Side-chain replacements in a minibinder against a major tropism determinant domain

The binder covered a surface made mostly of β-strands, with an exposed strand edge, a small hydrophobic patch and a rim of charged and polar side chains. This surface belonged to a major tropism determinant N-terminal domain-containing protein from a marine sediment metagenome, and the sequence used may be just one domain of it. All structures and binding effects described here were computed predictions, not experimental findings.

Target sequence: MALPQFRKYILVNNSGQTITFNNNGRINIKETAIHFNTTTGKVVYTQLADDDLGFIAGQADTNGSERVGDNEVDNTSNLYVESQVQVEITHDEGTLADGTFDLYMAMGDASGELETDASGYASAEANKLHILGSLIWESNGLDDEVMRSQIFHIG

Starting binder, 92 residues: SLEERLEKMLEKLEGSSIEEAIEIAKEMKEQIEENGSIEIEREEAIKYGLVSLIVFALFRGGNPEEYLYGFFSEENAEKVESIMKKIAEALQ

Modelled complex:
């Protein structure tokens, strides 16, 4: 599937549990995008800005919560052809059961068109959202853990 | 398919020397540190595309093995892991 002109990411807690975080916990979307330098003809891999989806350290993340990205990724200038996206969750309080987070991409044709919160999408599953995949977590039984999804490819 | 593309990248990388791959990885590391991006010739992207994925995985502080979970057969995943460990050691 081709990259849209504008995109935002939505992450859904489908873990069956509320995840509480301490001061060092975070939720993050990491993205590396690929385009061609029109002046040199070279292939360019660019680390795009991380998106914390409005997460605040010490916050609880309840089962069923939907976090909409703060970043509208603009693909009208560099014309990225592929992207690689990874979900990273740093857990630093208590032990977790096994769980899942689901990642979606909202696609738009104009800047500012994409919604700023989950209510605008009715449900991440119900709208014309593209599911990218899931962070599937297998608990290691420890209090501190960094959970990373596989890389999801777009393009 | 994505799986076929990644397996082809592994074949291309296996056709080159590990020393050459390490030199390219060091250059990529310097570009990321300076610019936040990697810029390479198209021929090098075809040959070393998997190296670029490895270098970005290392720079994001991830475990390279987690980066490749689910993309390769078990046999090919072991090959990639060996290459990733050598690159990671060289980039320290």
């Amino acid at each position: 599937m081709a990259l849209p002109q504008f995109r935002k990411y939505i992450l859904v807690n489908n873990s069956g549990q509320t995840i509480t975080f301490n001061n060092n916990g975070r939720i993050n979307i990491k993205e590396t995008a690929i385009h061609f330098n029109t002046t040199t003809g070279k292939v360019v891999y660019t680390q795009l800005a991380d998106d914390d989806l409005g997460f605040i350290a010490g916050q609880a993340d309840t089962n069923g919560s939907e976090r909409v990205g703060d970043n509208e990724v603009d693909n009208t200038s560099n014309l990225y052809v592929e992207s690689q996206v990874q979900v990273e969750i740093t857990h630093d309080e208590g032990t977790l059961a096994d769980g899942t987070f689901d990642l979606y991409m909202a696609m738009g044709d104009a800047s500012g068109e994409l919604e700023t919160d989950a209510s605008g999408y009715a449900s991440a599953e119900a709208n014309k959202l593209h599911i990218l995949g899931s962070l599937i977590w297998e608990s290691n039984g420890l209090d501190d853990e960094v959970m990373r999804s596989q890389i999801f490819h777009i393009g | 398919s994505l799986e076929e593309r990644l397996e082809k990248m592994l074949e291309k990388l296996e056709g080159s020397s590990i020393e050459e791959a390490i030199e390219i990885a060091k250059e990529m590391k310097e570009q990321i540190e300076e610019n936040g991006s990697i810029e390479i010739e198209r021929e090098e992207a075809i040959k070393y595309g998997l190296v670029s994925l490895i270098v970005f995985a290392l720079f994001r502080g991830g475990n390279p093995e987690e980066y490749l979970y689910g993309f390769f057969s078990e046999e090919n995943a072991e090959k990639v892991e060996s290459i990733m460990k050598k690159i990671a050691e060289a980039l320290q």

In the starting model, binder Gly36, Ile38 and Ile40 made backbone hydrogen bonds with target Gln47, Tyr45 and Val43, respectively, and the binder's third helix lay alongside. Each variant was made from, and compared with, the best design so far, called the template.

1. The first variant had leucine in place of Ala45, Phe56 and Tyr69, and tyrosine in place of Phe71. Ala45 had rested on target Val43, Phe56 on target Thr32, Tyr45 and Gln47, and Phe71 on target Ile151; Tyr69 had no regular partner. Predicted target binding was diminished. The complex could not be modelled reliably, so no contacts explained the loss.

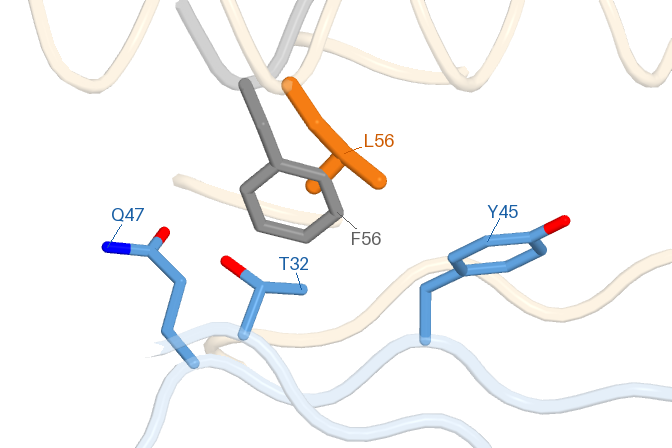
Leucine in place of Phe56 near target Thr32, Tyr45 and Gln47, with the old side chain gray, the new one orange and target residues blue. In every panel, a dashed line is a polar contact in that particular model; the discussion ignores those that don't recur across predictions.

2. Histidine went in place of Glu41, glutamate of Ala45, valine of Gly49 and tryptophan of Tyr67. Glu41 had formed a salt bridge with target Lys42, while the others had met target Val43, Tyr45 (faintly) and Ile151, respectively. Carrying these, the binder was predicted to attach far less firmly. No dependable pose emerged; larger side chains at binder positions 45 and 49 may have crowded the hydrophobic patch.

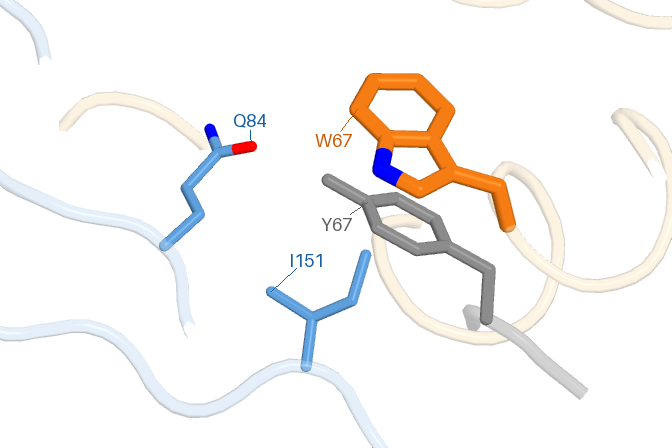
Tryptophan in place of Tyr67, with target Gln84 and Ile151.

3. This variant had tyrosine in place of Leu2, proline of Arg42, alanine of Gly62 and aspartate of Glu66. Leu2 had grazed target His153, and Arg42 had lain against target Phe36 and Val43. Gly62 had brushed target Arg148, with which Glu66 formed a salt bridge. The variant outperformed the template in predicted binding and replaced it. Tyr2 packed against target His153 and hydrogen-bonded to target Gln84, while the other new residues made only light contact. Its ring and hydroxyl may have outweighed the lost contacts, though no replacement was tested alone.

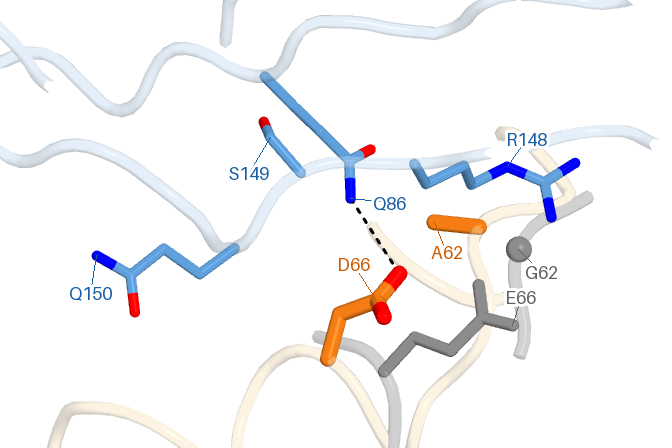
Aspartate in place of Glu66 and alanine in place of Gly62, with target Gln86, Arg148, Ser149 and Gln150.

4. Tyrosine went in place of Arg5, methionine of both Ile38 and Ile40, and glycine of Leu53. Arg5 had formed a salt bridge with target Glu82, the isoleucines had paired with the target strand, and Leu53 had grazed target Tyr45 and Gln84. Binding-wise, the variant was predicted to be severely impaired. It had no reliable pose, perhaps because the charge pair was gone and glycine loosened the third helix.

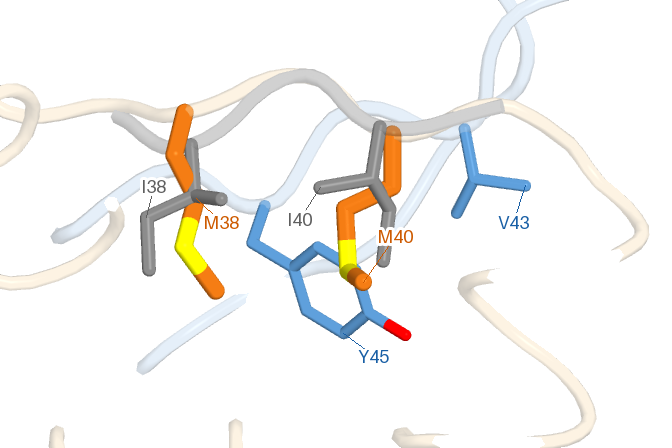
Methionine in place of Ile38 and Ile40, with target Val43 and Tyr45.

5. Next came isoleucine in place of Tyr2 and Phe56, and arginine in place of Tyr69. Tyr2 had engaged target Gln84 and His153, Phe56 had covered target Thr32, Tyr45 and Gln47, and Tyr69 had skimmed target Gln150. Modelled target binding was diminished. Ile2 lost the hydrogen bond to target Gln84, Ile56 fell short of target Gln47, and Arg69 found no steady partner. The missing hydroxyl at binder position 2 was one plausible cause.

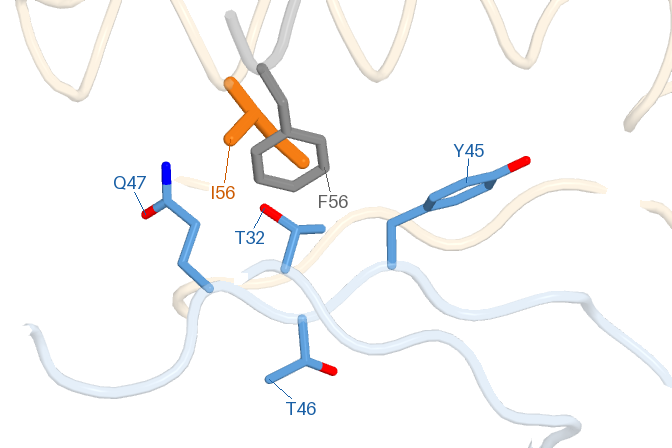
Isoleucine in place of Phe56, with target Thr32, Tyr45, Thr46 and Gln47.

6. Glutamate went in place of Gly36, lysine of Arg60, arginine of Ala62 and methionine of Phe71. Gly36 had paired with target Gln47, Ala62 had brushed target Gln86 and Arg148, and Phe71 had met target Ile151. Arg60 had hydrogen-bonded to target Lys30, Glu31 and Leu48 and formed a salt bridge with target Asp50. This binder was expected to attach less firmly. Lys60 merely rested on target Gln47, while Arg62 took over the bond to the backbone of target Glu31, probably an incomplete substitute for the old network.

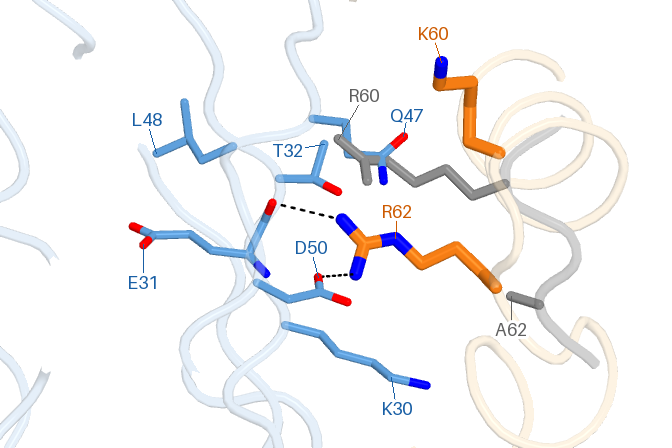
Lysine in place of Arg60 and arginine in place of Ala62 near target Lys30, Glu31, Gln47 and Asp50, with the old binder laid onto the new pose.

7. This variant had isoleucine in place of Tyr2, leucine of Ala21 and arginine of Tyr69. Tyr2 had engaged target Gln84 and His153, Tyr69 had skimmed target Gln150, and Ala21, in the second helix, had no steady target contact. In prediction it greatly underperformed the template. The bond to target Gln84 vanished again, but the contacts did not explain so large a drop; Leu21 may have strained the binder's own fold.

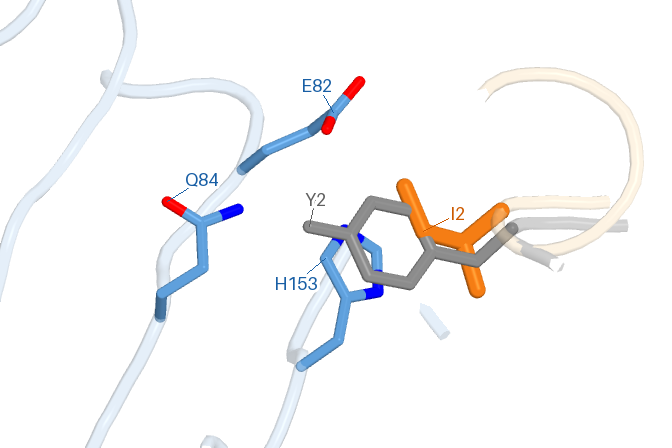
Isoleucine in place of Tyr2, with target Glu82, Gln84 and His153.

8. Methionine went in place of Ile32, aspartate of Ile40, alanine of Pro42 and isoleucine of Leu53. Ile40 had paired with target Val43 and leaned on target Tyr45; the others had touched the target only lightly. Binding-wise, the variant was computed to be badly impaired. No trustworthy pose was found. Aspartate, charged and a poor strand former, probably suited the hydrophobic patch badly.

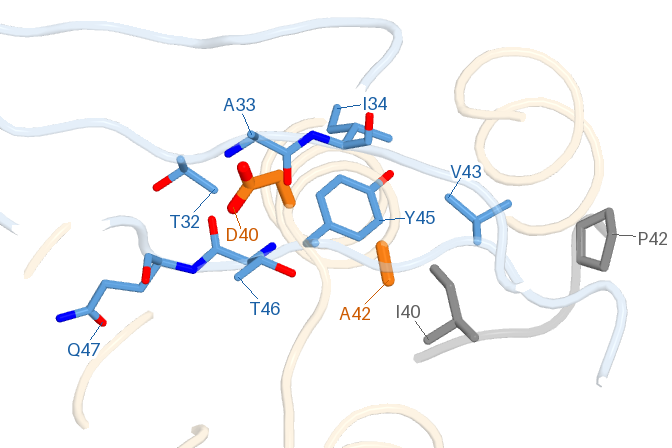
Aspartate in place of Ile40 and alanine in place of Pro42 near target Val43 and Tyr45, with the variant laid onto the template's pose.

9. Here leucine stood in place of Ile40, isoleucine of Ala45 and aspartate of Phe59. Their old side chains had met target Tyr45, Val43 and, marginally, Gln47, respectively. Predicted target binding was diminished. Those contacts persisted, but binder Arg60 let go of target Gln47 and Leu48 and bonded to target Thr32. Extra bulk at binder position 45 or the new charge may have shifted the helix.

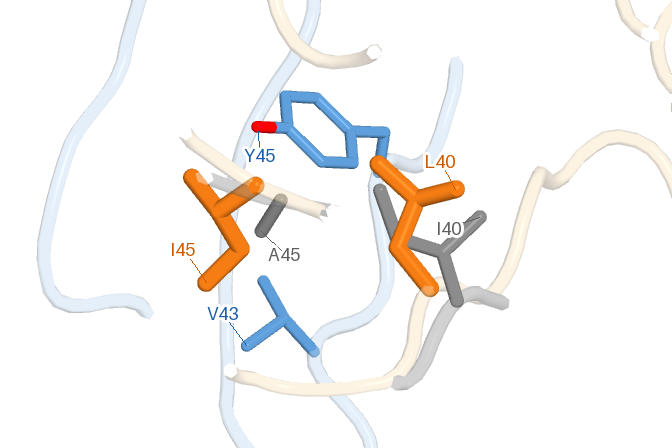
Leucine in place of Ile40 and isoleucine in place of Ala45, with target Val43 and Tyr45.

10. Phenylalanine went in place of Ile32, alanine of Glu39, glutamate of Leu53 and lysine of Arg60. Ile32 had grazed target Gln47, and Leu53 target Tyr45 and Gln84. Glu39 had lain across target Lys42 and Val44, and Arg60 had held its network around target Asp50. Carrying these, the binder was predicted to attach less firmly. Phe32 packed against target Gln47 and Glu53 bonded to target Gln84, but Ala39 lost target Val44 and Lys60 made no salt bridge, losses that apparently counted for more.

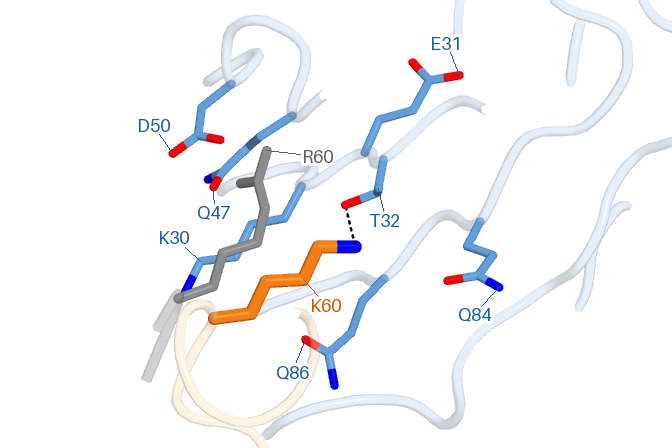
Lysine in place of Arg60, with target Lys30, Thr32, Gln47 and Asp50.

11. This variant had histidine in place of Glu39, methionine of Glu41, lysine of Phe56 and alanine of Gly61. Both glutamates had touched target Lys42, Phe56 had covered target Thr32, Tyr45 and Gln47, and the Gly61 backbone had bonded to target Arg148. It fell far below the template in modelled binding and could not be placed with confidence. Likely liabilities were a charge on the hydrophobic patch and the loss of acidic partners for target Lys42.

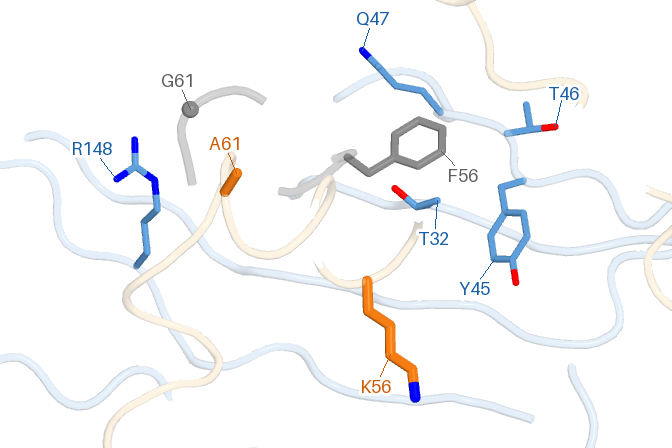
Lysine in place of Phe56 and alanine in place of Gly61 near target Thr32, Tyr45 and Arg148, with the variant laid onto the template's pose.

12. Glycine went in place of Ile38, aspartate of Glu39, tyrosine of Asn63 and threonine of Asp66. Ile38 had paired with target Tyr45, Glu39 had touched target Lys42 and Val44, and both loop residues had brushed target Arg148. Binding-wise, the prediction was a large impairment. No reliable pose remained, possibly because glycine and aspartate destabilized the binder's pairing strand.

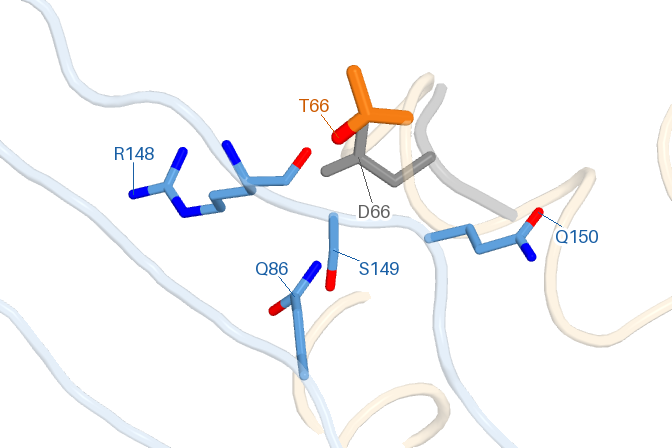
Threonine in place of Asp66 near target Gln86, Arg148, Ser149 and Gln150, with the variant laid onto the template's pose.

13. Next came aspartate in place of Arg5, alanine of Ser37, methionine of Ile38 and arginine of Ala62. The old residues had met target Glu82, Thr46, Tyr45 and, lightly, Arg148, respectively. Computed target binding was diminished. The strand pairing survived, but the salt bridge to target Glu82 and binder Tyr2's hydrogen bond were lost, and Arg62 sat against target Arg148. Poorer charge matching was a likely reason.

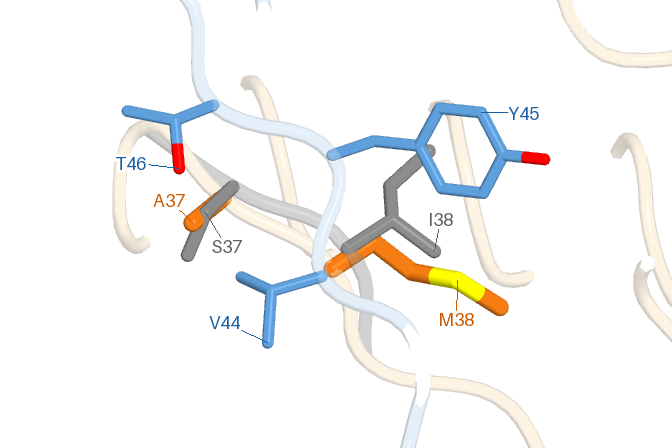
Alanine in place of Ser37 and methionine in place of Ile38, with target Val44, Tyr45 and Thr46.

14. Isoleucine went in place of Tyr2 and Phe56, and glutamine in place of Arg60. Their partners had included target Gln84, Gln47 and Asp50, respectively. So changed, the binder was expected to attach less firmly. Each of those contacts disappeared, and Gln60 kept only its backbone bond to target Lys30. A shorter, neutral amide presumably could not stand in for the guanidinium group.

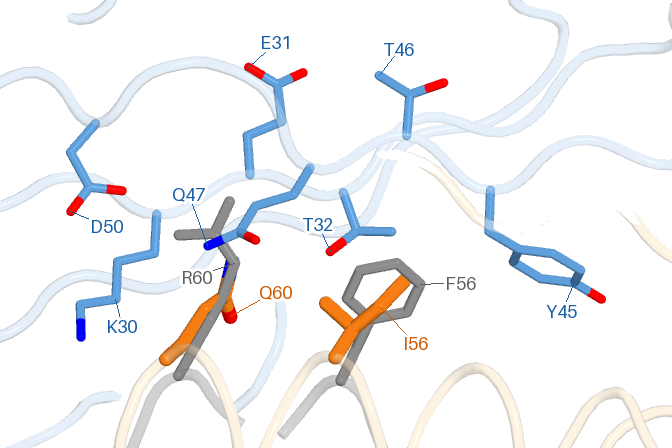
Glutamine in place of Arg60 and isoleucine in place of Phe56, with target Lys30, Thr32, Tyr45, Gln47 and Asp50.

15. This variant had methionine in place of Ile40, proline of Ser52 and lysine of Arg60. The first two had rested on target Tyr45, and Arg60 had paired with target Asp50. It roughly matched the template in predicted binding and was not carried forward. Met40 kept only its backbone pairing, and Pro52 still met target Tyr45. This time Lys60 retained the salt bridge, while binder Glu39 and Glu41 gained bridges to target Lys42, which may have offset the lost bonds to target Glu31 and Leu48.

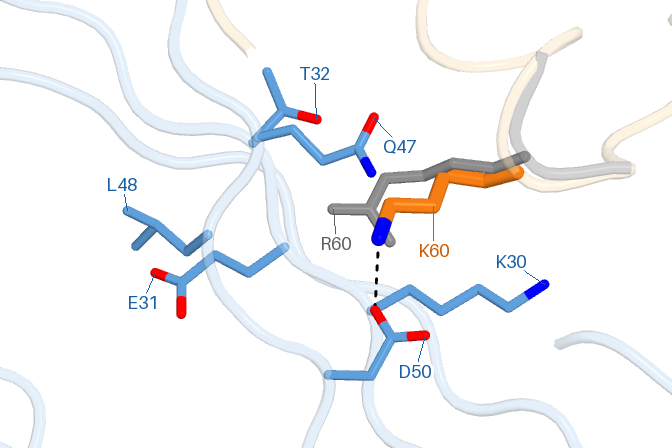
Lysine in place of Arg60, with target Lys30, Glu31, Gln47, Leu48 and Asp50.

16. Valine went in place of Ile40, alanine of both Pro42 and Ser52, and isoleucine of Phe56. Pro42 had grazed target Gly41 and Val43, and the others had all packed around target Tyr45. Binding-wise, the variant was predicted to be improved, and it became the template. Val40, Ala52 and Ile56 still met target Tyr45, and binder Ile32 settled against target Gln47. Together, compact nonpolar side chains may have fitted the ring more closely, with alanine also favoring the helix.

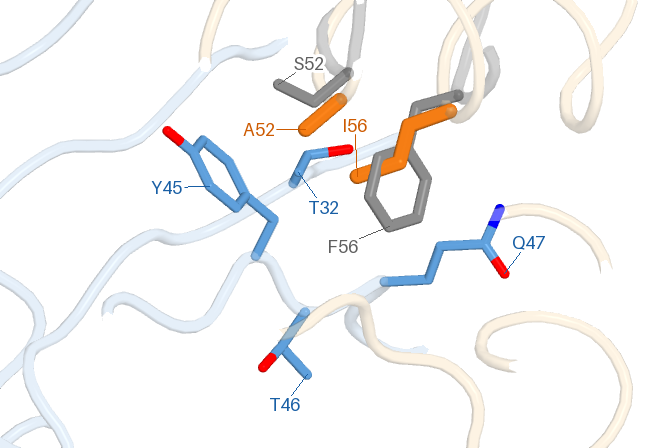
Isoleucine in place of Phe56 and alanine in place of Ser52, with target Thr32, Tyr45, Thr46 and Gln47.

17. Here leucine stood in place of Glu41 and Tyr69, and tyrosine in place of Ala62. Glu41 had touched target Lys42, Tyr69 had lain on target Gln150, and Ala62 had brushed target Gln86 and Arg148. Predicted target binding was greatly diminished. Leu41 kept its contact but offered no charge, Leu69 had no steady partner, and Tyr62 packed against target Lys30 where binder Arg60 no longer did. Crowding of that arginine and loss of the acid were both plausible causes.

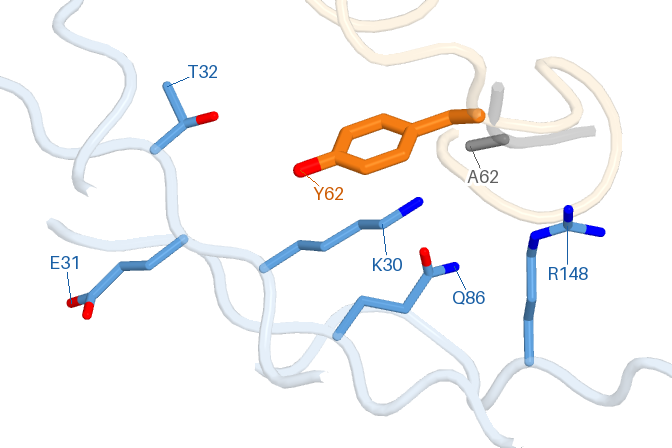
Tyrosine in place of Ala62, with target Lys30, Gln86 and Arg148.

18. Isoleucine went in place of Leu10, leucine of Ile32 and arginine of Tyr69. Leu10 had no steady target contact, Ile32 had rested on target Gln47, and Tyr69 on target Gln150. Carrying these, the binder was predicted to attach more firmly, and it became the template. Leu32 only grazed target Gln47, Ile10 and Arg69 had no regular target partner, and binder Phe71 left target Ile151, so the contacts did not explain the gain.

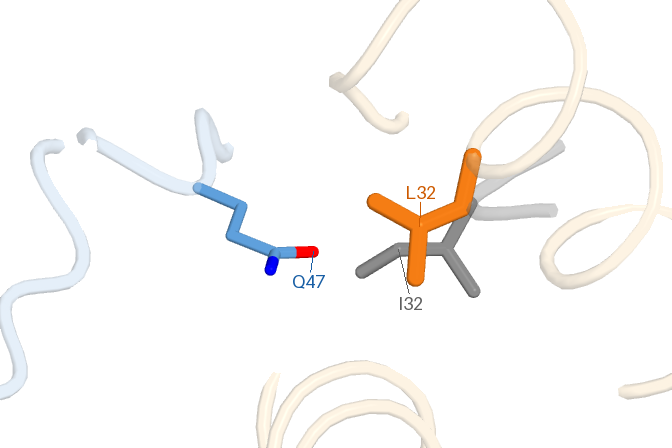
Leucine in place of Ile32, with target Gln47.

The best design was variant 18, which also inherited the changes of variants 3 and 16. It was predicted to bind far better than the start, through a confidently modelled interface.

Final sequence: SYEERLEKMIEKLEGSSIEEAIEIAKEMKEQLEENGSIEVEAEEAIKYGLVALIVIALFRGANPEDYLRGFFSEENAEKVESIMKKIAEALQ

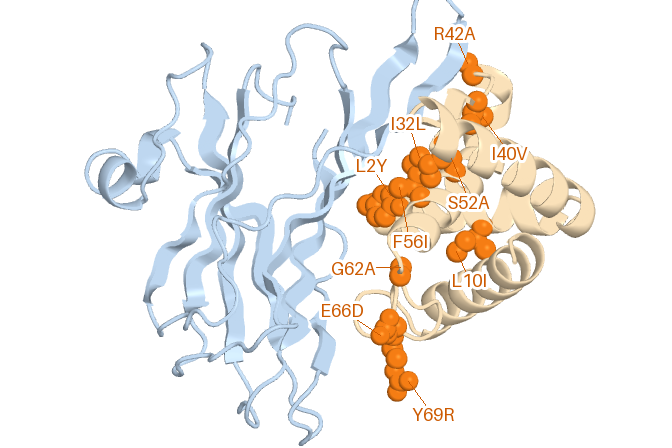
The final complex, with the target pale blue, the binder pale orange and side chains that differ from the start as orange spheres.

Because replacements always came in groups, preferences at single positions remained inferences. The predictions favored an intact pairing of binder residues 36 to 40 with target Val43, Tyr45 and Gln47, with binder Glu39 and Glu41 beside target Lys42. Over target Val43 and Tyr45 they favored compact nonpolar residues, namely binder Val40, Ala45, Ala52 and Ile56, alongside Leu53. At the rim they favored binder Tyr2 for target Gln84 and His153, binder Arg5 for target Glu82, and binder Arg60 for target Asp50 and the nearby backbone. A variant with Lys60 held level only when that salt bridge survived. In the final model, binder Asp66 also paired with target Arg148, and binder Tyr67 covered target Ile151.

The changes to avoid, going by the predictions, were glycine or aspartate at binder positions 38 to 40, charge on the hydrophobic patch, bulky side chains at binder positions 45 and 62, and loss of the tyrosine at position 2 or the positive charges at 5 and 60.